Target, chloramphenicol phosphotransferase-like protein from the Colletotrichum graminicola species complex: MPFFIYINGFPGVGKLTVAKDVCKLIQGSRVFHNHLVIDPVAAMLDRGSEGYDELRAEFRRHALHVIATRPELEDTAFIFTDSRESSAQGSTGVKDYQRAAEVRGVPFISIILHCKLDENLRRLEGRNRGNESGRSTKLIDGKILRRVRENEEVFRCGGELELELDITDMKPSEAARVIVHHAYTMASKKREVPSPRRSQDLSVL
Starting nanobody, the first baseline: QVQLVESGGALVQPGGSLRLSCAASGFTVSRNYMRWYRQAPGKEREWVAGMLGRTGFISYEDSVKGRFTISRDDARNTVYLQMNSLKPEDTAVYYCNVQGRDSYWGQGTQVTVSS

Here is the predicted structure of the unmutated complex.
Amino acid sequence: MPFFIYINGFPGVGKLTVAKDVCKLIQGSRVFHNHLVIDPVAAMLDRGSEGYDELRAEFRRHALHVIATRPELEDTAFIFTDSRESSAQGSTGVKDYQRAAEVRGVPFISIILHCKLDENLRRLEGRNRGNESGRSTKLIDGKILRRVRENEEVFRCGGELELELDITDMKPSEAARVIVHHAYTMASKKREVPSPRRSQDLSVL
Amino acid sequence: QVQLVESGGALVQPGGSLRLSCAASGFTVSRNYMRWYRQAPGKEREWVAGMLGRTGFISYEDSVKGRFTISRDDARNTVYLQMNSLKPEDTAVYYCNVQGRDSYWGQGTQVTVSS
């Protein structure tokens, strides 16, 4: 049974690395990371300019429409990565992915990856230095990341399908194995309504 | 508030067995990703075993497979590490860890395997 995996978290925590390891463990799956939408738009418009966010949303929605409706993709598990905060704008972006899963009729498995600030900064700086070429654009520097982390929270879908992991001291392969096991377990429960008694122990997370 | 308290560490001879306990409060062990780590003197912490009870996920570091067993007691909200066929290289401080939005560690318990 296919499903969608949506990996959310602050920039630089290692989402794409984990997504690629997840992809290796799920035969026939595909990674669709957020830069596949961002980079074409950034090649046309400066970030923060008028119309940038609207064009980005149009590209995202068109790609998700293809993913949700093309018959040849109906058995493909898609693994998305994104950085979405708990704002109206952030939640709107996540809802587009949730809607795509609903249209396809597959479970939406939400994963939130966390990383302690110092390690997040180290990973962000290492990624920026090692990835100067290609179509990937640098998103933020360390000062911007600190501000974002101080003022924003990662968007949470909630419910039993959502799993949160702190990957500061966790190898990407360990994270991927936990995520894949979680996804298959939750997909076997596809017909179940999300539990109204979602754990009060979220304070630990 | 989250607390993890490890116990059961001791001095044992090679080939011996120990059972470590990790008593948890402030959260439910069965609903969270629980790990055992160890740190030998002068080395970095290394992962030993992990468990996510609500999905049945269990995994071990290769050098301890077949010798160590992670388990839990939901009534006592406690995670265990049964260590059999202990070797001198298993000497370390053993830490319990819970994963989620953040990562919490216990204070550790010393295991020493020596003649």
């Amino acid at each position: 049974m296919p499903f969608f995996i949506y990996i959310n978290g602050f920039p630089g925590v290692g989402k794409l690395t984990v997504a690629k390891d997840v992809c290796k463990l799920i035969q026939g799956s595909r990674v669709f990371h957020n830069h596949l939408v961002i980079d074409p738009v950034a090649a046309m418009l400066d970030r923060g300019s008028e119309g940038y966010d609207e064009l980005r949303a149009e590209f995202r929605r068109h790609a998700l429409h293809v993913i949700a409706t093309r018959p040849e993709l109906e058995d493909t598990a898609f693994i998305f990565t994104d950085s979405r905060e708990s704002s109206a704008q952030g939640s709107t972006g996540v809802k587009d992915y949730q809607r795509a899963a609903e249209v396809r009729g597959v479970p939406f498995i939400s994963i939130i990856l966390h990383c302690k600030l110092d390690e997040n900064l180290r990973r962000l700086e290492g990624r920026n230095r090692g990835n100067e070429s290609g179509r990937s654009t640098k998103l933020i520097d360390g000062k911007i990341l600190r501000r974002v982390r101080e003022n924003e929270e990662v968007f949470r879908c909630g419910g039993e399908l959502e799993l949160e992991l702190d990957i500061t001291d966790m190898k990407p392969s360990e994270a991927a194995r936990v995520i894949v096991h979680h996804a298959y377990t939750m997909a076997s429960k596809k017909r179940e309504v999300p539990s109204p008694r979602r754990s009060q122990d979220l304070s630990v997370l | 508030q989250v607390q993890l308290v490890e116990s059961g560490g001791a001095l044992v001879q090679p080939g011996g067995s120990l059972r470590l306990s990790c008593a948890a409060s402030g959260f439910t062990v069965s609903r969270n990703y629980m790990r055992w780590y160890r740190q030998a003197p002068g080395k970095e912490r290394e992962w030993v075993a992990g468990m996510l009870g609500r999905t049945g996920f269990i995994s071990y570091e290769d050098s301890v497979k077949g010798r160590f067993t992670i388990s839990r007691d939901d009534a006592r909200n406690t995670v265990y590490l049964q260590m059999n066929s202990l070797k001198p290289e298993d000497t370390a401080v053993y830490y319990c860890n819970v994963q989620g939005r953040d990562s919490y560690w216990g204070q550790g318990t010393q295991v020493t395997v020596s003649s």

All structures and outcomes described here were computed by a model; none was measured in an experiment.

### D102->P

The D102->P mutant was set against the baseline, and its predicted binding to the target was found to be far inferior. Residues are numbered sequentially along each chain. D102 sat in CDR3, where it formed a salt bridge with the target's K116 but also lay close to the target's D166, a like charge. With P102 the model could not place the nanobody on the target with any confidence, so no replacement contacts can be described. The swap removed the charge that paired with K116, and proline also stiffens a backbone; either may have contributed. The baseline kept D102.

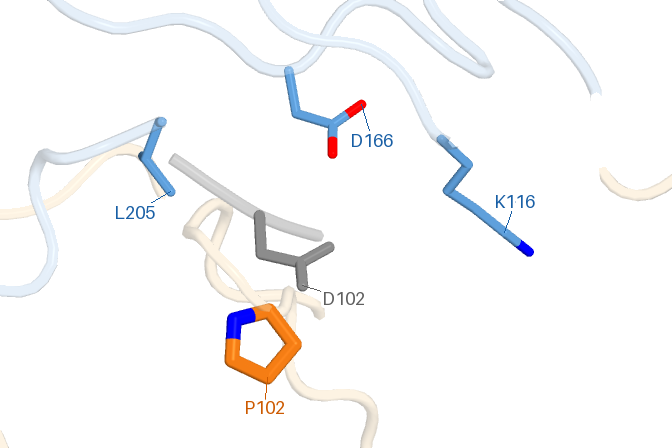
Close-up of D102->P, with the old side chain in gray, the new one in orange and target residues K116, D166 and L205 in blue. The close-ups each come from a single predicted structure, whose polar contacts are dashed; the text follows the consensus of the predictions, so the two can differ.

### Y33->N

In this nanobody, Y33->N was predicted to reduce binding by a large margin. Y33, in CDR1, packed against L165, M170, E174 and V178 of the target and hydrogen-bonded to E174. It therefore met a strand, a loop and a helix at once. N33 left the modelled complex without a trustworthy arrangement. Asparagine is polar, but it is smaller than tyrosine and has no aromatic ring, so it probably could not fill the same greasy space. Y33 stayed in the baseline.

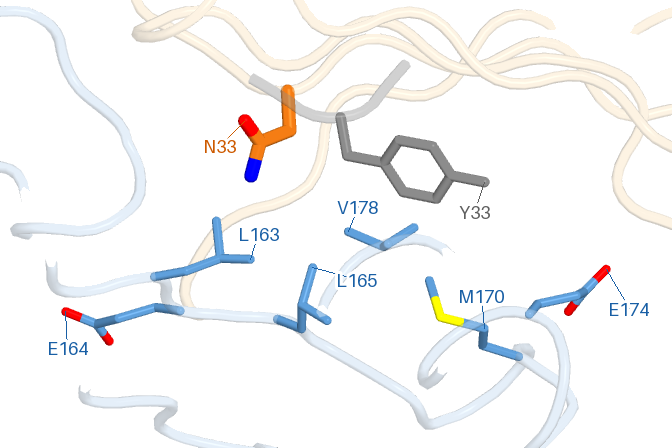
Close-up of Y33->N, with target residues L163, E164, L165, M170, E174 and V178.

### Y33->W

Introducing Y33->W into the nanobody was predicted to lower its affinity for the target, again by a large margin. The tyrosine being replaced was the same one, packed on L165, M170, E174 and V178 and hydrogen-bonded to E174. Tryptophan is aromatic and also able to hydrogen-bond, yet the model reached no reliable placement for the mutant. A likely reason is size: the bulkier double ring may not fit where the tyrosine ring did. The baseline was unchanged.

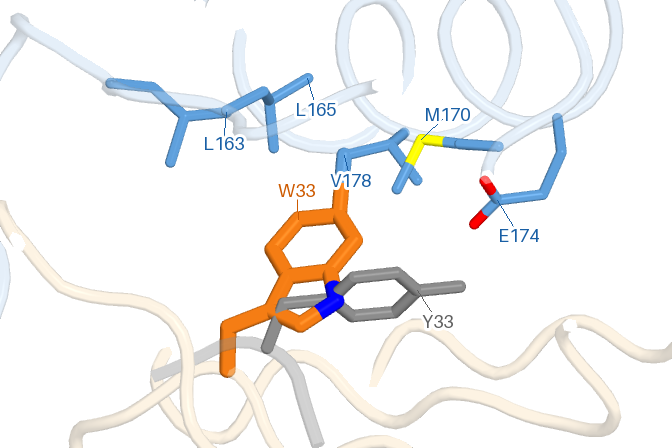
Close-up of Y33->W, with target residues L163, L165, M170, E174 and V178.

### Y33->G

Y33->G was predicted to weaken binding severely. Glycine has no side chain, so it could offer neither the packing on L165, M170, E174 and V178 nor the side-chain hydrogen bond to E174. The predicted complex could not be settled with confidence. The simplest inference is that too much contact was removed from one place for its neighbors to make up. The baseline still carried Y33.

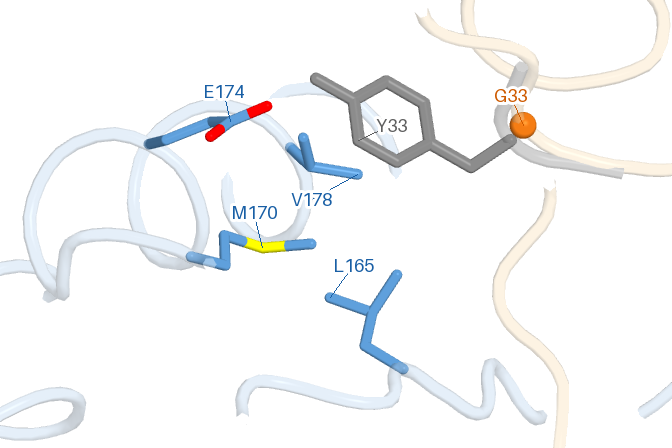
Close-up of Y33->G, laid onto the pose of the earlier design, with target residues L165, M170, E174 and V178.

### Y33->H

For the nanobody carrying Y33->H, the predicted association with the target was strongly disfavored relative to the baseline. Histidine keeps an aromatic ring and can form hydrogen bonds, so on paper it resembles tyrosine. Even so, no dependable pose emerged to show whether it met L165, M170, E174 or V178. Its ring is smaller and more polar than that of tyrosine, which may have cost packing against the target's hydrophobic side chains. The baseline was not altered.

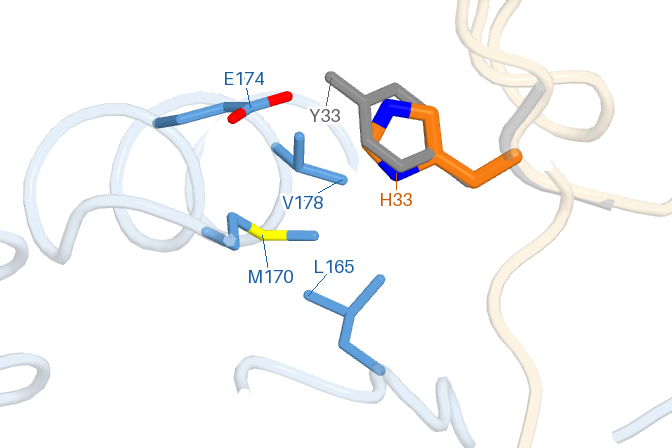
Close-up of Y33->H, laid onto the pose of the earlier design, with target residues L165, M170, E174 and V178.

### D102->G

As for D102->G, the nanobody ended up with better predicted binding. This was the CDR3 position that had paired with the target's K116 while lying near its D166. G102 gave up the salt bridge and kept only a slight contact with D166. Elsewhere, the side chain of R54 in CDR2 gained a hydrogen bond to the backbone of the target's E160. Relief from the like charge of D166 may have outweighed the lost pairing with K116. Proline also removed that charge and fared far worse, so the flexibility of glycine may matter here too. This mutant became the new baseline, carrying G102.

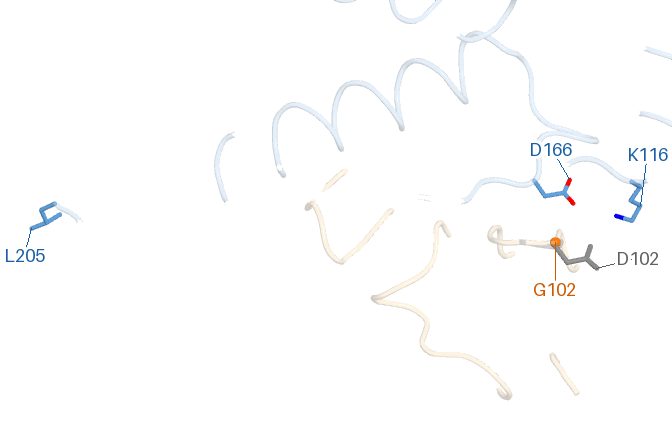
Close-up of D102->G, with target residues K116, D166 and L205.

### S59->D

The S59->D mutant was set against the G102 baseline, and its predicted binding was found to be superior. S59, in CDR2, had made only a marginal contact with the target's R177. D59 packed against R177 and formed a salt bridge with it. The gain was not free of change elsewhere: R54 lost its hydrogen bonds to the backbones of E160 and E162, while T28 gained a backbone-to-backbone hydrogen bond with S203 and R31 came to pack on V204. The most direct explanation is charge, an acidic side chain set against a basic one that serine could not pair with. The new baseline carried both G102 and D59.

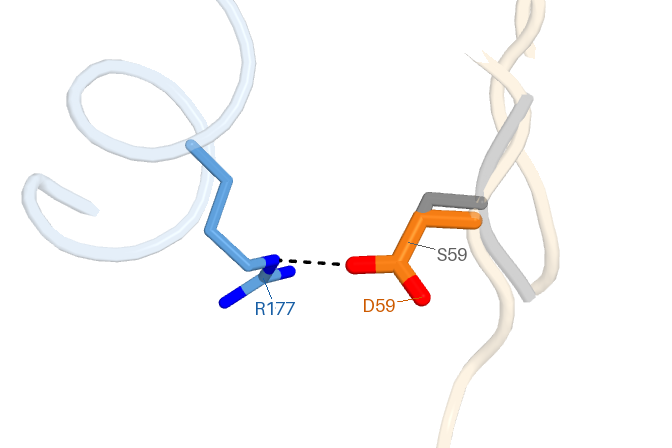
Close-up of S59->D, with target residue R177.

### Y104->N

In this nanobody, Y104->N was predicted to reduce binding by a large margin. Y104, in CDR3, packed on the target's L205, a hydrophobic loop residue near the end of the chain shown. The model found no credible pose with N104. Asparagine is smaller and more polar, so it was probably a poor partner for leucine. Still, one lost contact hardly seems enough to account for so large a drop, and the contacts do not explain the rest. Y104 remained in the baseline.

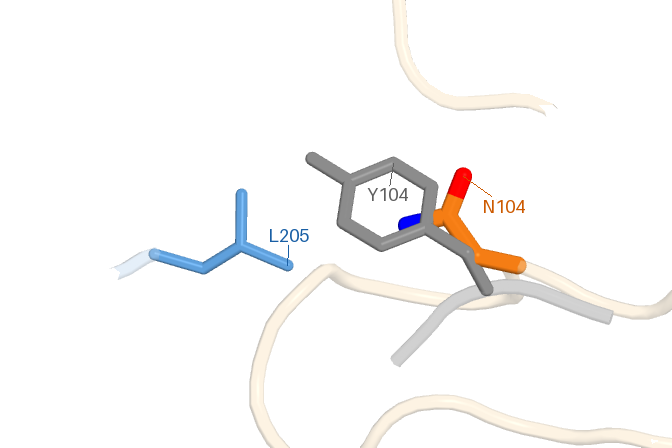
Close-up of Y104->N, laid onto the pose of the earlier design, with target residue L205.

### Y33->M

Introducing Y33->M into the nanobody was predicted to lower its affinity for the target greatly. The baseline tyrosine still packed on L165, M170, E174 and V178 and hydrogen-bonded to E174. Methionine is hydrophobic and fairly long, but it lacks both the aromatic ring and the hydroxyl group. The modelled mutant had no well-defined placement, which suggests that greasy character alone was not enough at this position. The baseline stood.

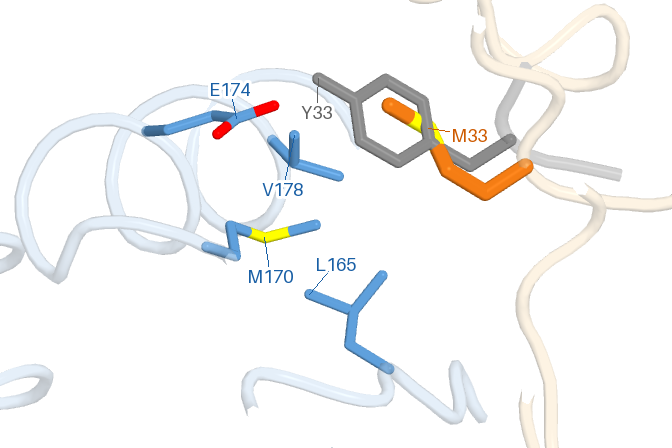
Close-up of Y33->M, with target residues L165, M170, E174 and V178.

### F27->V

F27->V was predicted to have almost no effect on binding. F27, in CDR1, packed on the target's L205; the smaller V27 kept no lasting contact with the target. Several nearby contacts went as well: the backbone hydrogen bond between T28 and S203, the packing of R31 on V204, and the hydrogen bond from the side chain of N32 to the backbone of S203. T55 gained packing on H182. That so much could be lost at so little cost suggests that this edge of CDR1 contributed little. The baseline kept F27.

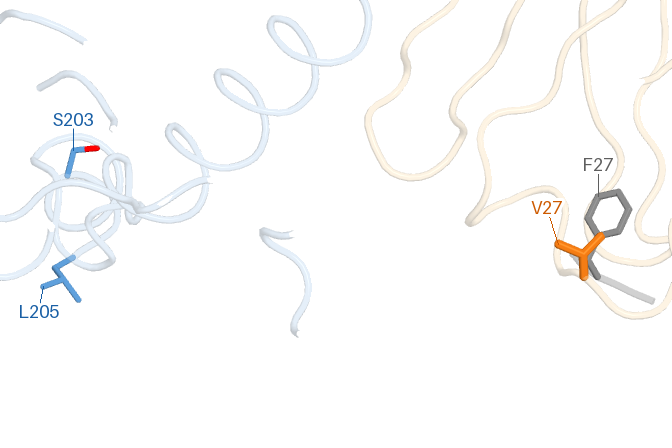
Close-up of F27->V, with target residues S203 and L205.

### F57->S

For the nanobody carrying F57->S, the predicted association with the target was strongly disfavored relative to the baseline. F57, in CDR2, packed on R177, V178 and H181, all on one target helix. Serine is small and polar and could not cover that surface as phenylalanine did. The model gave no firm pose for the mutant, and the loss of a large aromatic side chain is the likely cause. F57 stayed.

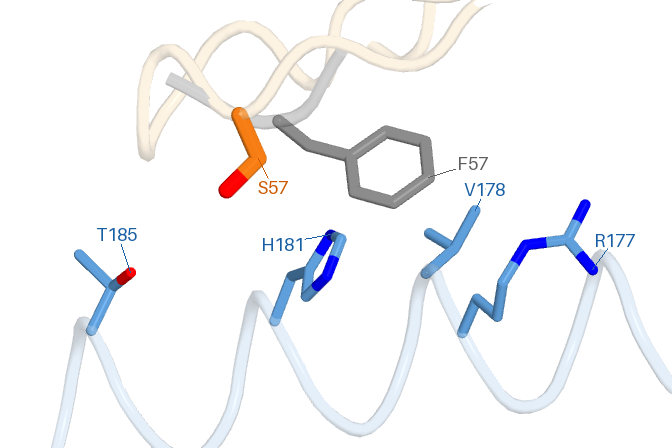
Close-up of F57->S, with target residues R177, V178, H181 and T185.

### Y33->T

As for Y33->T, the nanobody ended up with far worse predicted binding. Threonine keeps a hydroxyl group but is much shorter than tyrosine and has no ring. It probably could not span the patch formed by L165, M170, E174 and V178, and the model could not settle where the mutant would sit. A hydroxyl without the ring behind it was apparently insufficient. The baseline was retained.

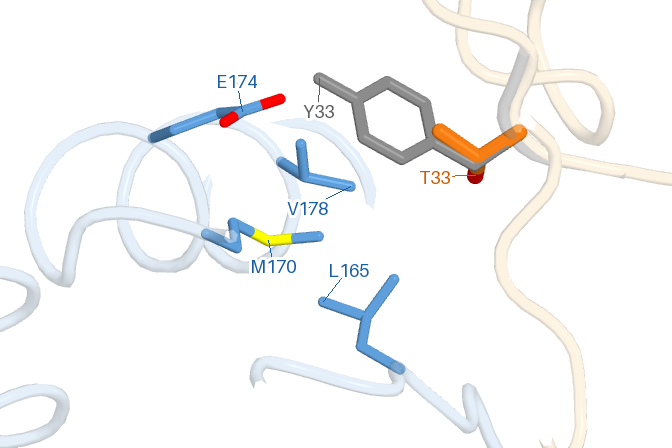
Close-up of Y33->T, laid onto the pose of the earlier design, with target residues L165, M170, E174 and V178.

### R31->S

The R31->S mutant was set against the baseline, and its predicted binding was found to be nearly indistinguishable. R31, in CDR1, formed salt bridges with the target's E160 and D201 and packed on V204, but it also lay close to R197, a like charge. S31 retained only a faint contact with V204. Losing two salt bridges might be expected to hurt; perhaps the repulsion from R197 had offset much of their benefit. The baseline kept R31.

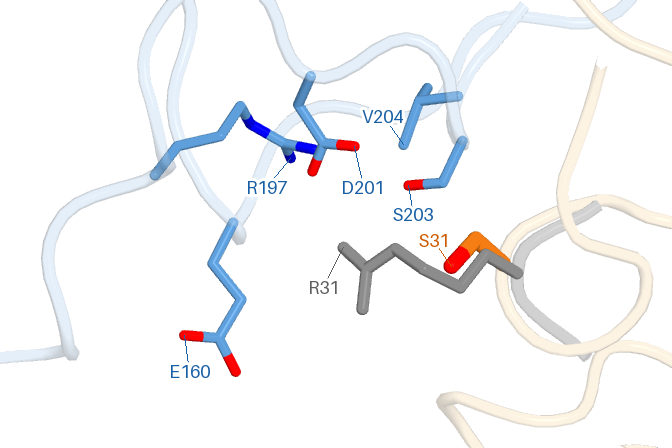
Close-up of R31->S, with target residues E160, R197, D201, S203 and V204.

### Y33->H, on the G102 and D59 baseline

In this nanobody, Y33->H was predicted to reduce binding by a large margin. The same swap had failed on the starting sequence, and the two changes carried forward since then did not rescue it. Y33 had kept its packing on L165, M170, E174 and V178 and its hydrogen bond to E174, while the histidine mutant again had no convincing pose. The smaller, more polar ring remains the likely reason. The baseline did not change.

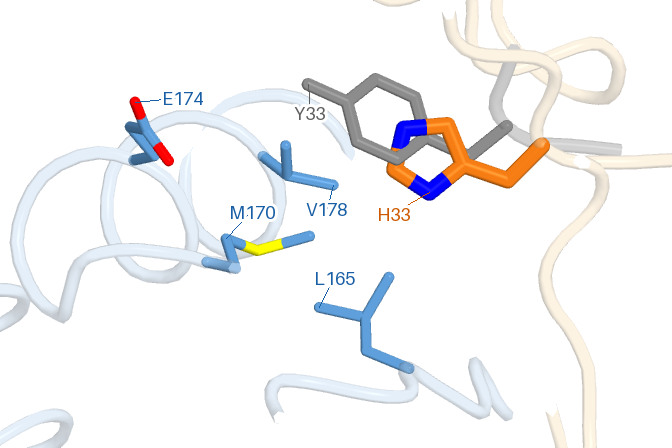
Close-up of Y33->H on the baseline carrying G102 and D59, with target residues L165, M170, E174 and V178.

### F27->Y

Introducing F27->Y into the nanobody was predicted to leave its affinity for the target about the same. Tyrosine differs from phenylalanine by one hydroxyl group, yet Y27 did not hold the packing on L205. The CDR1 contacts of T28 and N32 with S203 and of R31 with V204 were lost too. In CDR2, R54 gained a side-chain hydrogen bond to the backbone of E162, and T55 gained packing on H182. These gains may have balanced the losses. The baseline kept F27.

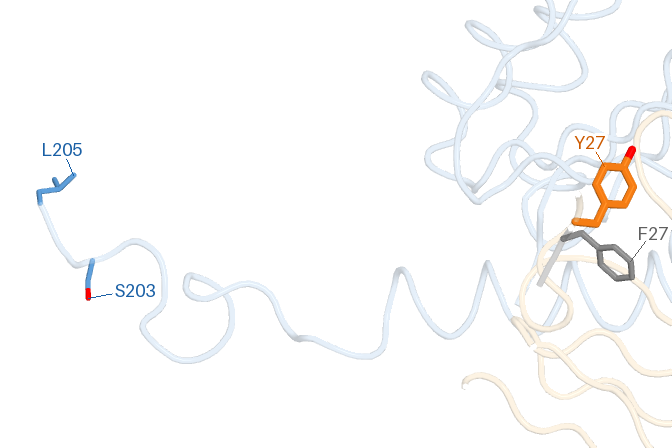
Close-up of F27->Y, with target residues S203 and L205.

### G100->Y

G100->Y was predicted to weaken binding. G100, in CDR3, made a backbone-to-backbone hydrogen bond with the target's D166. Y100 had no stable contact with the target, and the CDR1 contacts of T28, R31 and N32 with S203 and V204 disappeared as well. A large side chain probably crowded a spot where glycine had let the two backbones approach. The baseline kept G100.

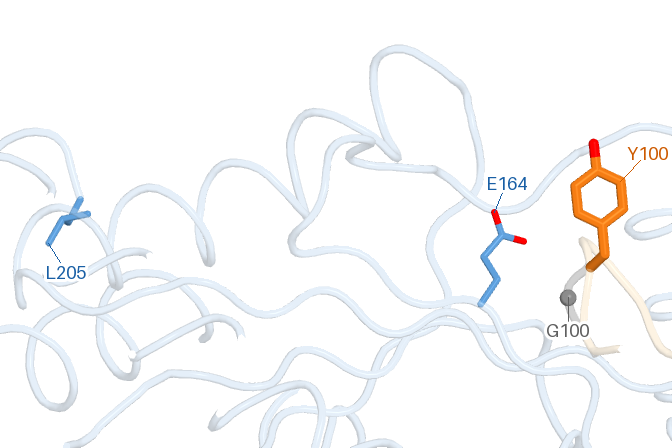
Close-up of G100->Y, with target residues E164 and L205.

### F27->H

For the nanobody carrying F27->H, the predicted association with the target was about on par with the baseline. H27 did not keep the packing on L205, and the contacts of T28, R31 and N32 with S203 and V204 were lost. R54 gained a hydrogen bond to the backbone of E162, and T55 gained packing on H182. As with valine and tyrosine at this position, the contact with L205 seemed dispensable. F27 stayed in the baseline.

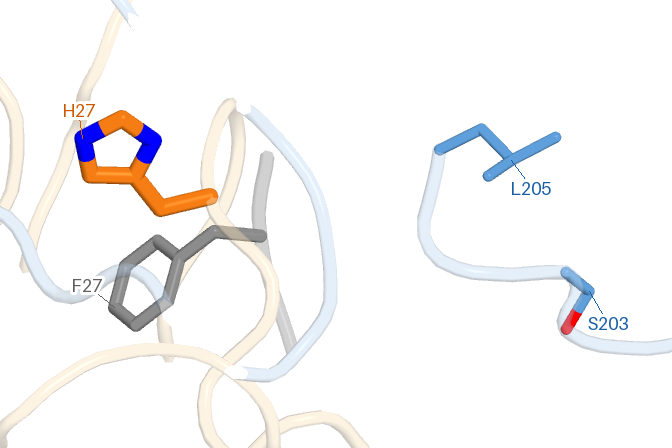
Close-up of F27->H, with target residues S203 and L205.

### T28->V

As for T28->V, the nanobody ended up with predicted binding about as good as before. T28, in CDR1, packed on S203 and shared a backbone-to-backbone hydrogen bond with it; V28 held neither. R31 lost its packing on V204, and N32 lost its hydrogen bonds to the backbones of S203 and L205. R54 gained one to the backbone of E162. The lost contacts were probably weak contributors. The baseline kept T28.

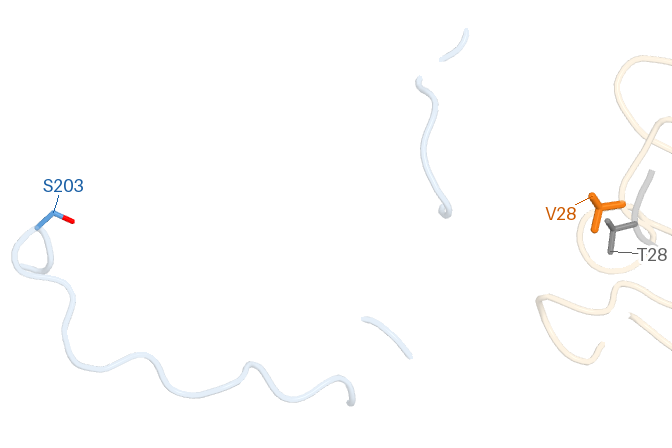
Close-up of T28->V, with target residue S203.

### The final design

The best design was the starting nanobody with D102->G and S59->D, predicted to bind far better than the start, though its modelled interface carried only moderate confidence: QVQLVESGGALVQPGGSLRLSCAASGFTVSRNYMRWYRQAPGKEREWVAGMLGRTGFIDYEDSVKGRFTISRDDARNTVYLQMNSLKPEDTAVYYCNVQGRGSYWGQGTQVTVSS

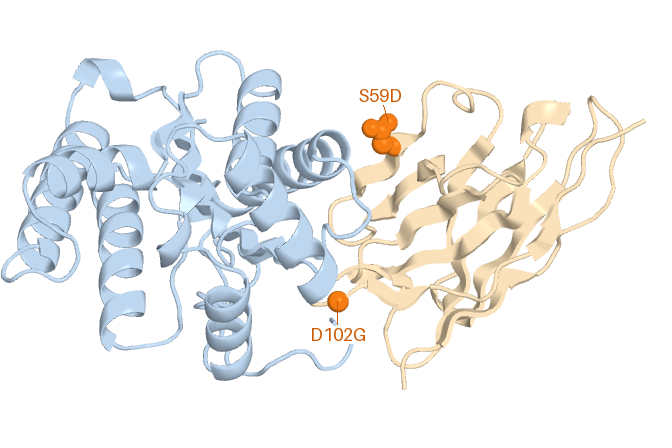
The whole final complex, with the target in pale blue, the nanobody in pale orange and the side chains that differ from the start shown as orange spheres.

### What this target wants from a binder

The predictions favor a binder that fills the patch formed by L165, M170, E174 and V178 with a tyrosine. At position 33, asparagine, tryptophan, glycine, histidine, methionine and threonine were all far worse, so neither an aromatic ring, a hydroxyl group nor greasy bulk sufficed alone. Beside it, a large aromatic residue at position 57 suits the helix bearing R177, V178 and H181; only serine was tried there, and it failed badly. Y104, against L205, also looks important, though only asparagine tested it.

Charge should be matched to the target locally. An acidic residue at position 59 suits R177. At position 102, near both K116 and D166, glycine was preferred to aspartate, while proline is best avoided. Position 100 favors glycine over bulky tyrosine.

The CDR1 edge facing S203, V204 and L205 is more forgiving. Swaps at F27, T28 and R31 changed little, even when several contacts vanished, so a longer list of contacts there should not be mistaken for stronger predicted binding.